User: My target is a DUF222 domain-containing protein from Tessaracoccus sp. SD287, or possibly one domain of it: MDRVDRWIHRTEQAGQLAGQLAQVQAELVALTAELLGDGGWAGDGVRSPAHWLQVYTGLSPAQATHLVHVAERVEGLAPVVAMMGQGRLTLDQAAPIAAHVPDHAVAEVADLAERATVTQLRRVT

The starting design is an 86-residue minibinder: MSFKEEYNERAKKILELIAEAERENSEEKFRKAHKDLKKLYYDTIDRLEKSEDEDEVEFASAGLNELQSLIIKVVEKIDNIQKARQ

Modelled complex:
Amino acid sequence: MDRVDRWIHRTEQAGQLAGQLAQVQAELVALTAELLGDGGWAGDGVRSPAHWLQVYTGLSPAQATHLVHVAERVEGLAPVVAMMGQGRLTLDQAAPIAAHVPDHAVAEVADLAERATVTQLRRVT
Amino acid sequence: MSFKEEYNERAKKILELIAEAERENSEEKFRKAHKDLKKLYYDTIDRLEKSEDEDEVEFASAGLNELQSLIIKVVEKIDNIQKARQ
């Protein structure tokens, strides 16, 4: 395998792994939504749902906060969460949508974000 | 006119419109900015897909990131104005 073929293989592998990471992040969103709904994060000195995530997953404070922001709006962000579960949108892309975009505009903004990412990846590689 | 010059001219006009909309708290002007942002966004995607110029590709890619942030901001502003009327 020559250098160009190896580079193409590695970029494709990175894309596949990034998609798998997004799927796991969607599962974490679902878990976080359950904890929010039943209060299961509270207890044993845990101060917040984001703190619970840091303690039990080792995620950074920023990543834990992003998960909580998406999970708090999981029903209104259904298009975003579905795209994450398909490996099409990452938590980093979802977080600003969760923070700023009203429910009725979520699907359009998420679609724009995915289109940009796909096009950017094709041209860089 | 180059794509870079066209993009910068259009983006400047949109930013001026957004600043005007903010000063006036104008839903109408935010909605026009939103429409203009989406049009520039799709034109920039088309350029990114078709261009054979590496500098133009890099510029267009960065432009999409900037436009995404602006679209999110403007959509939030429109919603805030609508909610304040209710």

Where does it sit?

Advisor: Its second and third helices cover a mostly helical site, from target Pro96 to Arg123. Residues numbered 96 and up are thus the target's here, and lower numbers the binder's. All structures and binding effects are computed, not measured.

User: Will E76Q let the binder engage the target more strongly?

Advisor: No, less strongly, by prediction. In helix 3, Glu76 rests against target His100 and hydrogen-bonds to it. Gln76 bonds to that residue's backbone and loses the packing, which new contacts with His104 and Ala105 apparently cannot offset.

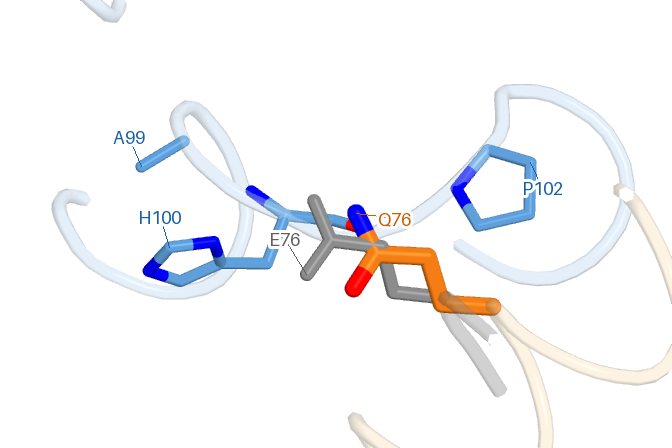
E76Q, with the old side chain gray, the new one orange, and target Ala99, His100 and Pro102 blue. Dashes in these pictures mark polar contacts in a single prediction; the discussion ignores those that don't recur across predictions.

User: Sort K38H with D79M: stronger binder, weaker binder or no change.

Advisor: A far weaker binder, as modelled. Lys38 in helix 2 forms a salt bridge with target Glu108, and Asp79 in helix 3 touches Pro102. The variant cannot be placed reliably, so its contacts are unknown, and neither mutation can be singled out.

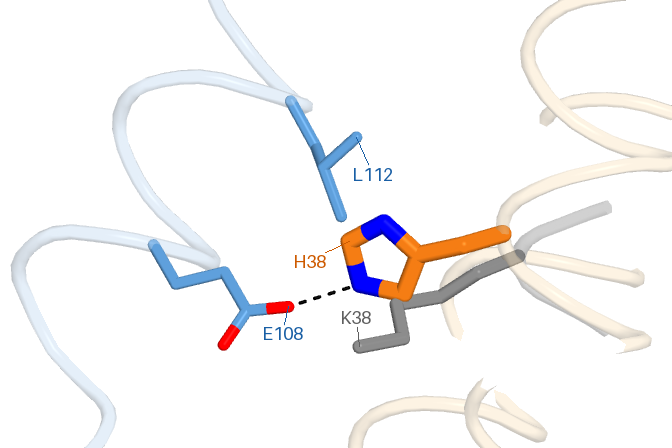
K38H beside target Glu108 and Leu112.

User: L48E: keep or toss, binding-wise?

Advisor: Toss; predicted binding worsens. Leu48 in helix 2 lies against target Thr119, Gln120 and Arg123. Glutamate only grazes Thr119, and binder Ser61 loses a hydrogen bond to Gln120. The spot seems to prefer nonpolar packing, despite the nearby positive charge.

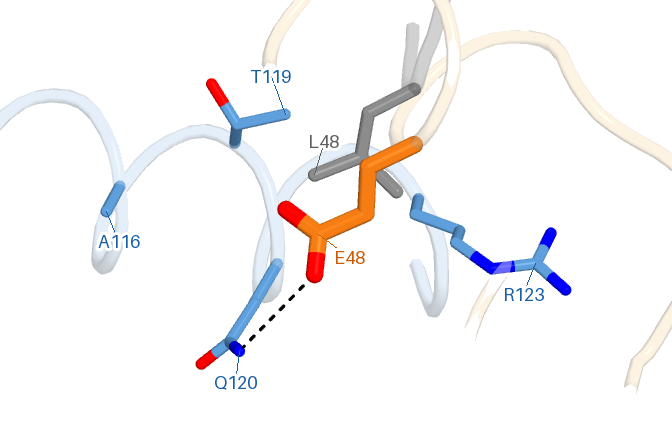
L48E among target Ala116, Thr119, Gln120 and Arg123.

User: Is binding lost with E76V?

Advisor: Yes, computed binding declines, despite new contacts elsewhere. Valine's side chain cannot replace glutamate's hydrogen bond to target His100, and it hardly reaches His100 or Pro102.

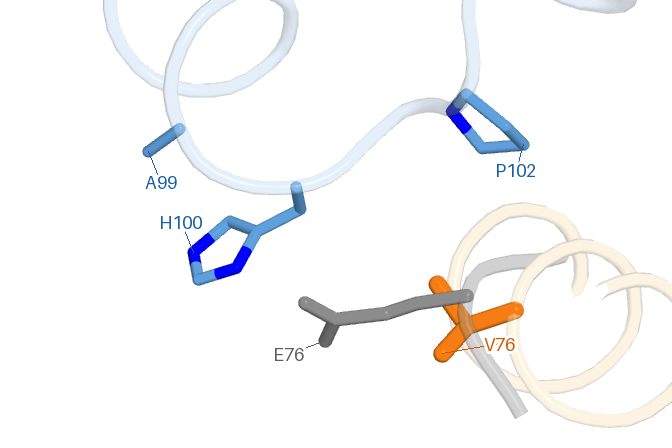
E76V near target His100 and Pro102.

User: Weaker or stronger: the binder with I72Y?

Advisor: Stronger, in the prediction. Ile72 in helix 3 contacts target His100, Val101 and Val109. Tyrosine keeps the valines and trades His100 for Pro96 and Ile97, its ring probably covering this hydrophobic patch better. This becomes the best design so far.

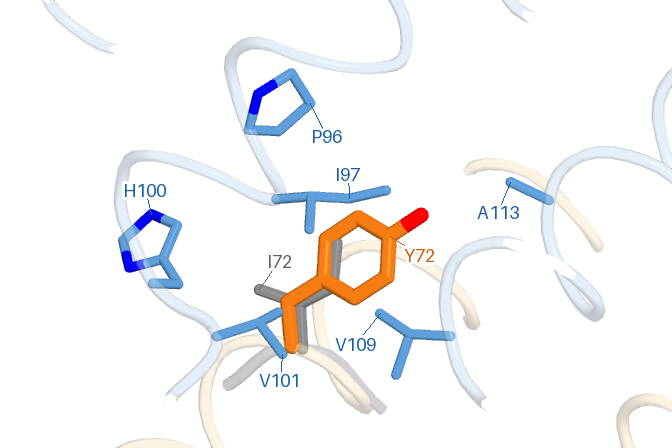
I72Y with target Pro96, Ile97, His100, Val101 and Val109.

User: On that background, will L48F with E52Q strengthen binding?

Advisor: No, it is expected to weaken. Phe48 keeps target Thr119 and Gln120 but loses Arg123, and the binder's loop residue 52 gives up its faint touch on that arginine. The ring may fit poorly, though the mutations are not separated.

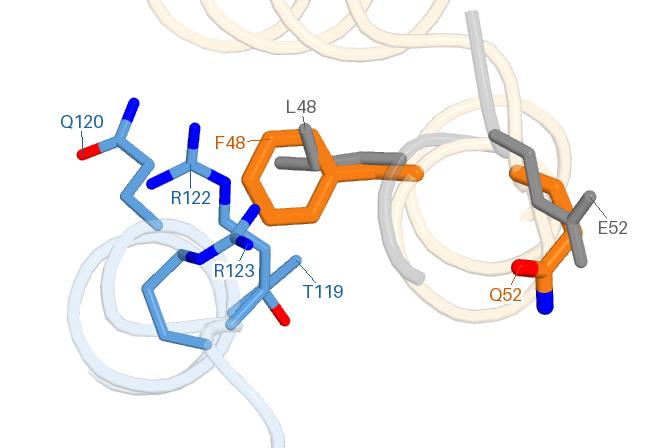
L48F and E52Q near target Thr119, Gln120 and Arg123.

User: Which bin for E49L: stronger, weaker or no change?

Advisor: Much weaker, by prediction. Glu49 in helix 2 leans on target Thr119, while the leucine variant has no dependable placement. That modest contact does not explain so large a drop.

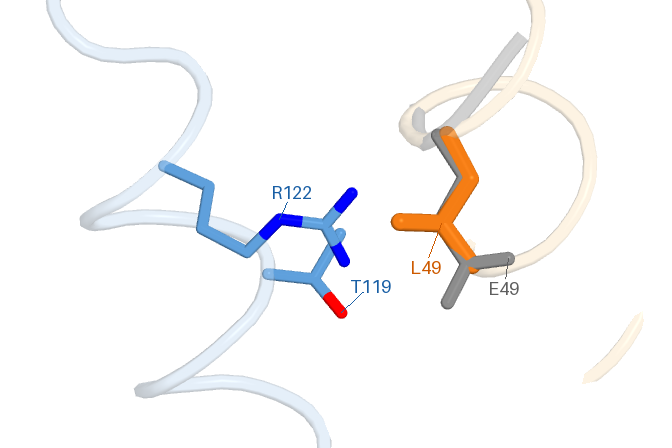
E49L laid onto the earlier design's pose, near target Thr119 and Arg122.

User: Y41F with V57A: keep or toss?

Advisor: Keep; modelled binding improves. In helix 2, Phe41 gives up tyrosine's hydrogen bond to the backbone of target Leu112 but packs against both Leu112 and Ala116, a nonpolar surface that plausibly suits it. In helix 3, Ala57 retains little of valine's contact with Arg123. Binder Glu49 also gains a salt bridge to Arg115. Neither mutation earns sole credit, and both join I72Y in the best design so far.

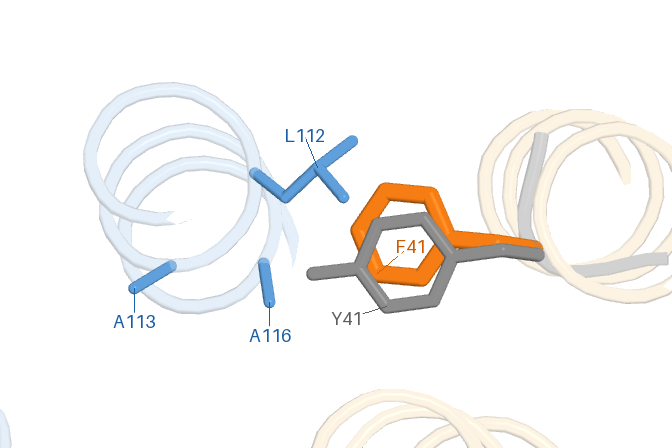
Y41F against target Leu112, Ala113 and Ala116.

User: Is binding lost with F41M plus E76N?

Advisor: Yes, predicted binding falls sharply. Met41 holds target Leu112 but not Ala116, and Asn76 still touches His100 but bonds to its backbone. Binder Glu49 also loses Arg115 and Thr119, and Ile71 loses Leu112, suggesting widespread loosening.

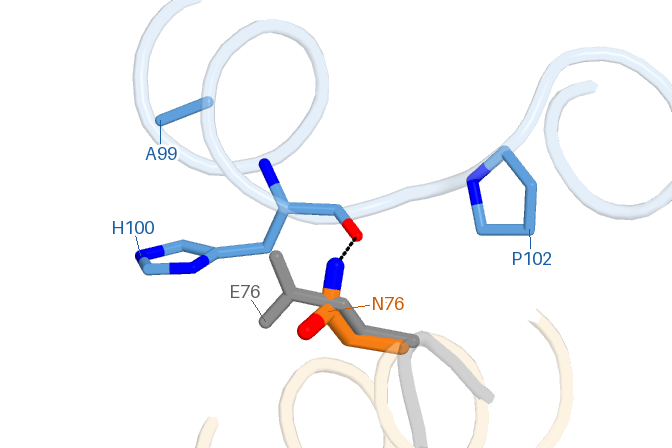
E76N beside target His100 and Pro102.

User: Weaker or stronger with A57E?

Advisor: Neither, as computed. Glutamate packs against target Arg123, which alanine only brushes, and binder Lys73 picks up His100. These contacts seem to add little, so Ala57 stays.

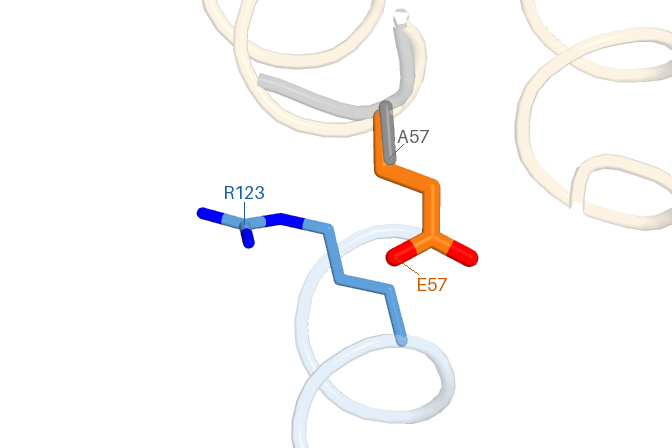
A57E next to target Arg123.

User: Will L48P with S51R give a tighter hold?

Advisor: No, a looser one is predicted. Leu48's packing against target Thr119, Gln120 and Arg123 disappears, as does the backbone hydrogen bond between Ser51, in the binder's loop, and Arg123. Neither replacement makes lasting contact. Proline may distort helix 2, but either mutation could contribute.

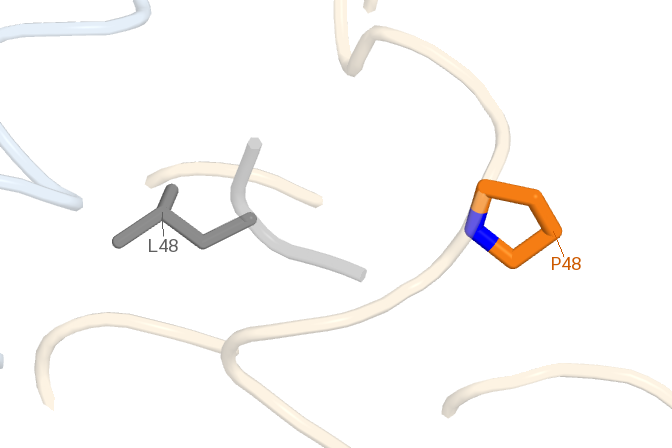
L48P, with the old binder laid onto the new pose and no target residue close enough to draw.

User: Sort F41M with Y42M: stronger, weaker or unchanged.

Advisor: Weaker, in the model. Met41 again lacks target Ala116, and its helix 2 neighbour at 42 shifts from Leu112 to Arg115. Binder Ile45 and Glu49 both lose Arg115. Despite gains along helix 3, flexible chains may support this face less well than rings.

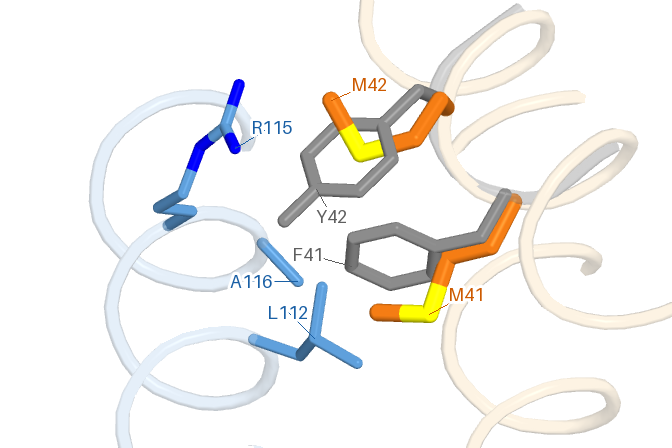
F41M and Y42M with target Leu112, Arg115 and Ala116.

User: S51D with Y72F: keep or toss?

Advisor: Toss; computed binding worsens. Phe72 keeps tyrosine's partners and adds target His100, whereas Asp51 loses the backbone hydrogen bond to Arg123. That hints at the loop mutation, though a role for tyrosine's hydroxyl cannot be excluded.

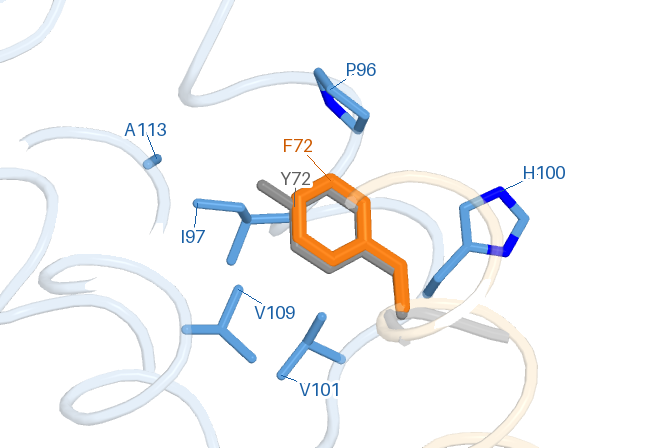
Y72F among target Pro96, Ile97, His100, Val101 and Val109.

User: Is binding lost with F41I plus L64N?

Advisor: Yes, it is predicted to decline. Phe41 and helix 3's Leu64 both press on target Ala116. Ile41 reaches only Leu112, and polar Asn64 scarcely meets Ala116. Poorer nonpolar packing there is a plausible cause, even though binder Ile45 now touches that alanine.

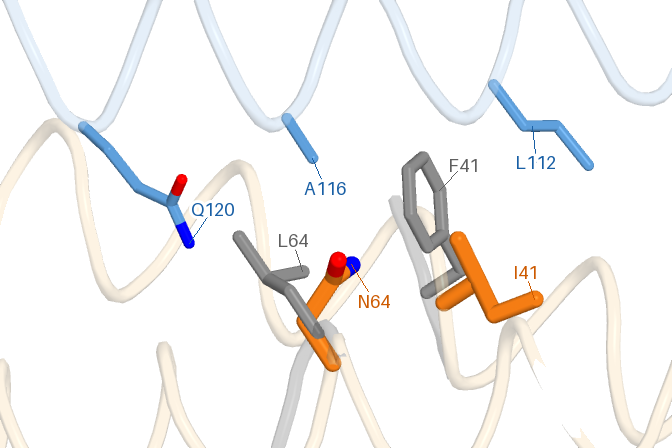
F41I and L64N around target Leu112, Ala116 and Gln120.

User: Weaker or stronger: I45L with E52M?

Advisor: Neither, by prediction, so they are not carried forward. In helix 2, Leu45 meets target Arg115 and Thr119 just as isoleucine does, and residue 52 stays disengaged. Binder Glu49 loses its salt bridge and its Thr119 contact, which suggests those are dispensable here.

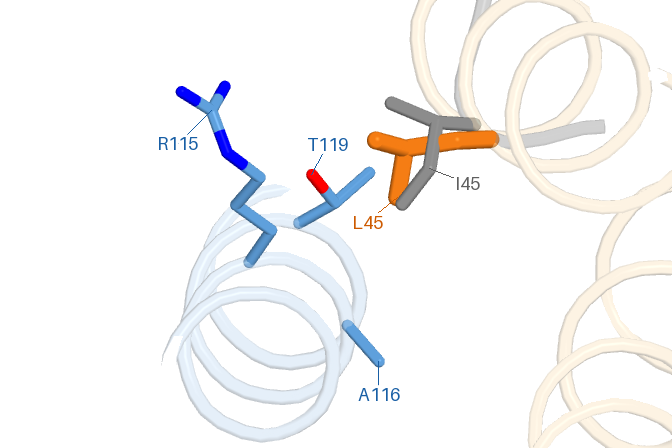
I45L beside target Arg115, Ala116 and Thr119.

User: Will L48G with Y72K engage the target more strongly?

Advisor: No, far less strongly, as modelled, and no trustworthy arrangement emerges. Glycine removes the side chain that meets target Thr119, Gln120 and Arg123, while lysine puts a charge where tyrosine covers the hydrophobic patch. Both could hurt.

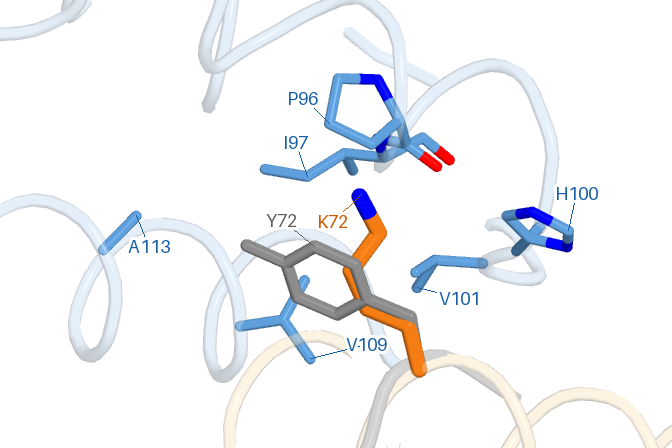
Y72K laid onto the earlier design's pose, near target Pro96, Ile97, Val101 and Val109.

User: Which bin for Y72L: stronger, weaker or no change?

Advisor: A weaker predicted binder. Leucine retains target Pro96 and Val109 but loses Ile97 and Val101. Being hydrophobic seems insufficient without the ring's reach.

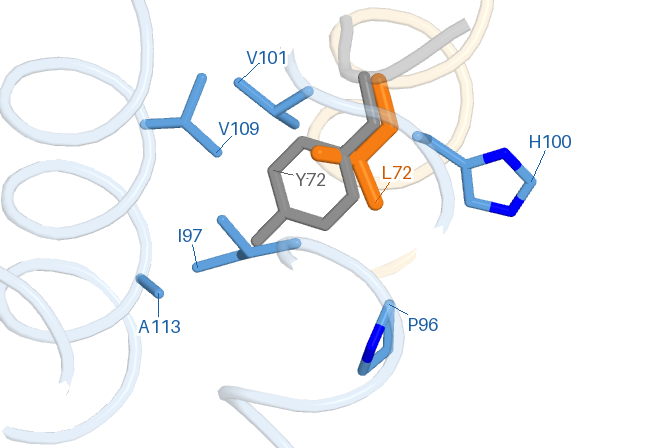
Y72L with target Pro96, Ile97, Val101 and Val109.

User: D79F: keep or toss?

Advisor: Either; expected binding is about the same. Phenylalanine still rests on target Pro102 but drops aspartate's hydrogen bond to His104, while binder Gln68 gains contact with Ala113. That bond appears inessential, though Asp79 stays.

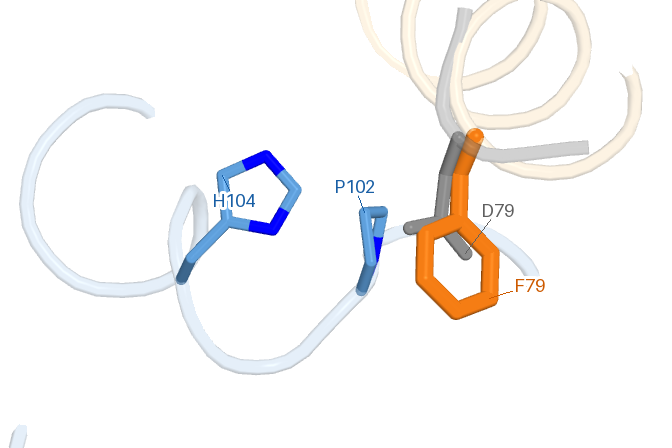
D79F beside target Pro102 and His104.

User: Is binding lost with F41M plus E52Y?

Advisor: Yes, modelled binding drops steeply. Met41 keeps target Leu112 but loses Ala116, and Tyr52, like glutamate, finds no stable partner. Binder Ile71 leaves Leu112, and Glu49's salt bridge breaks. Losing the ring at 41 probably matters, but the contacts do not fully explain the size of the drop.

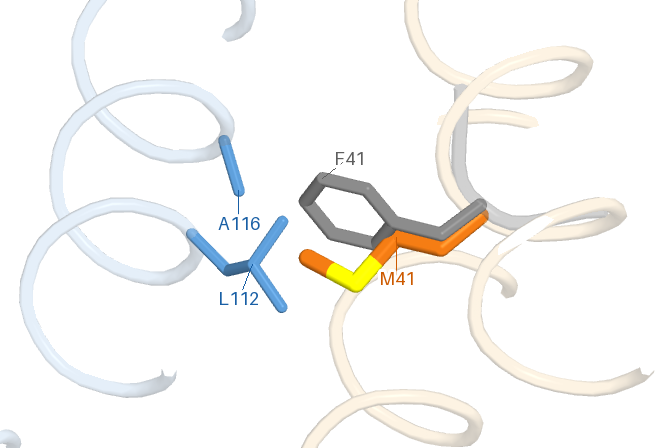
F41M against target Leu112 and Ala116.

User: Which design is best overall?

Advisor: The one carrying Y41F, V57A and I72Y, predicted to bind far better than the start, with a confidently modelled interface: MSFKEEYNERAKKILELIAEAERENSEEKFRKAHKDLKKLFYDTIDRLEKSEDEDEAEFASAGLNELQSLIYKVVEKIDNIQKARQ

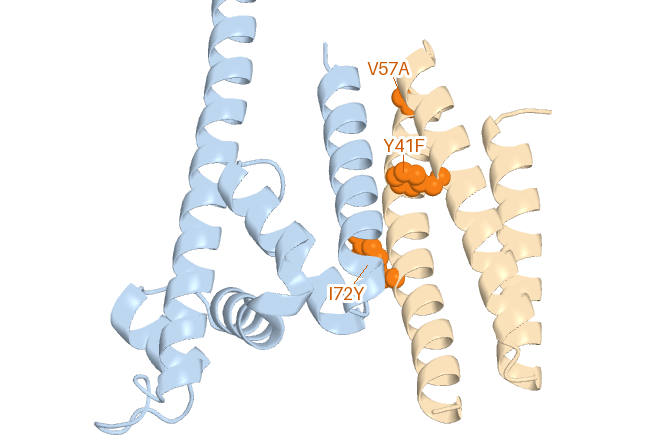
The whole final complex, with the target pale blue, the binder pale orange and the side chains that differ from the start as orange spheres.

User: What does this target want from a binder?

Advisor: The predictions favor aromatic rings on its nonpolar patches. The clearest case is binder Tyr72, spanning target Pro96, Ile97, Val101 and Val109, where isoleucine and leucine do less well. Phe41 over Leu112 and Ala116 also looks valuable: every variant with methionine or isoleucine there fares worse, although each carries another mutation.

They also favor Leu48 against target Thr119, Gln120 and Arg123, Glu76 hydrogen-bonded to His100, and glutamate over leucine at 49, for unclear reasons. Paired mutations give less certain support for keeping positive Lys38 near Glu108, aromatic Tyr42 on Leu112, small Ser51 by Arg123 and nonpolar Leu64 on Ala116.

Binder positions 45, 57 and 79 appear to tolerate some change. The things to avoid are shrinking the rings, putting a charge at 48, swapping the glutamates at 49 and 76 for neutral residues, and assuming that an added contact means stronger predicted binding.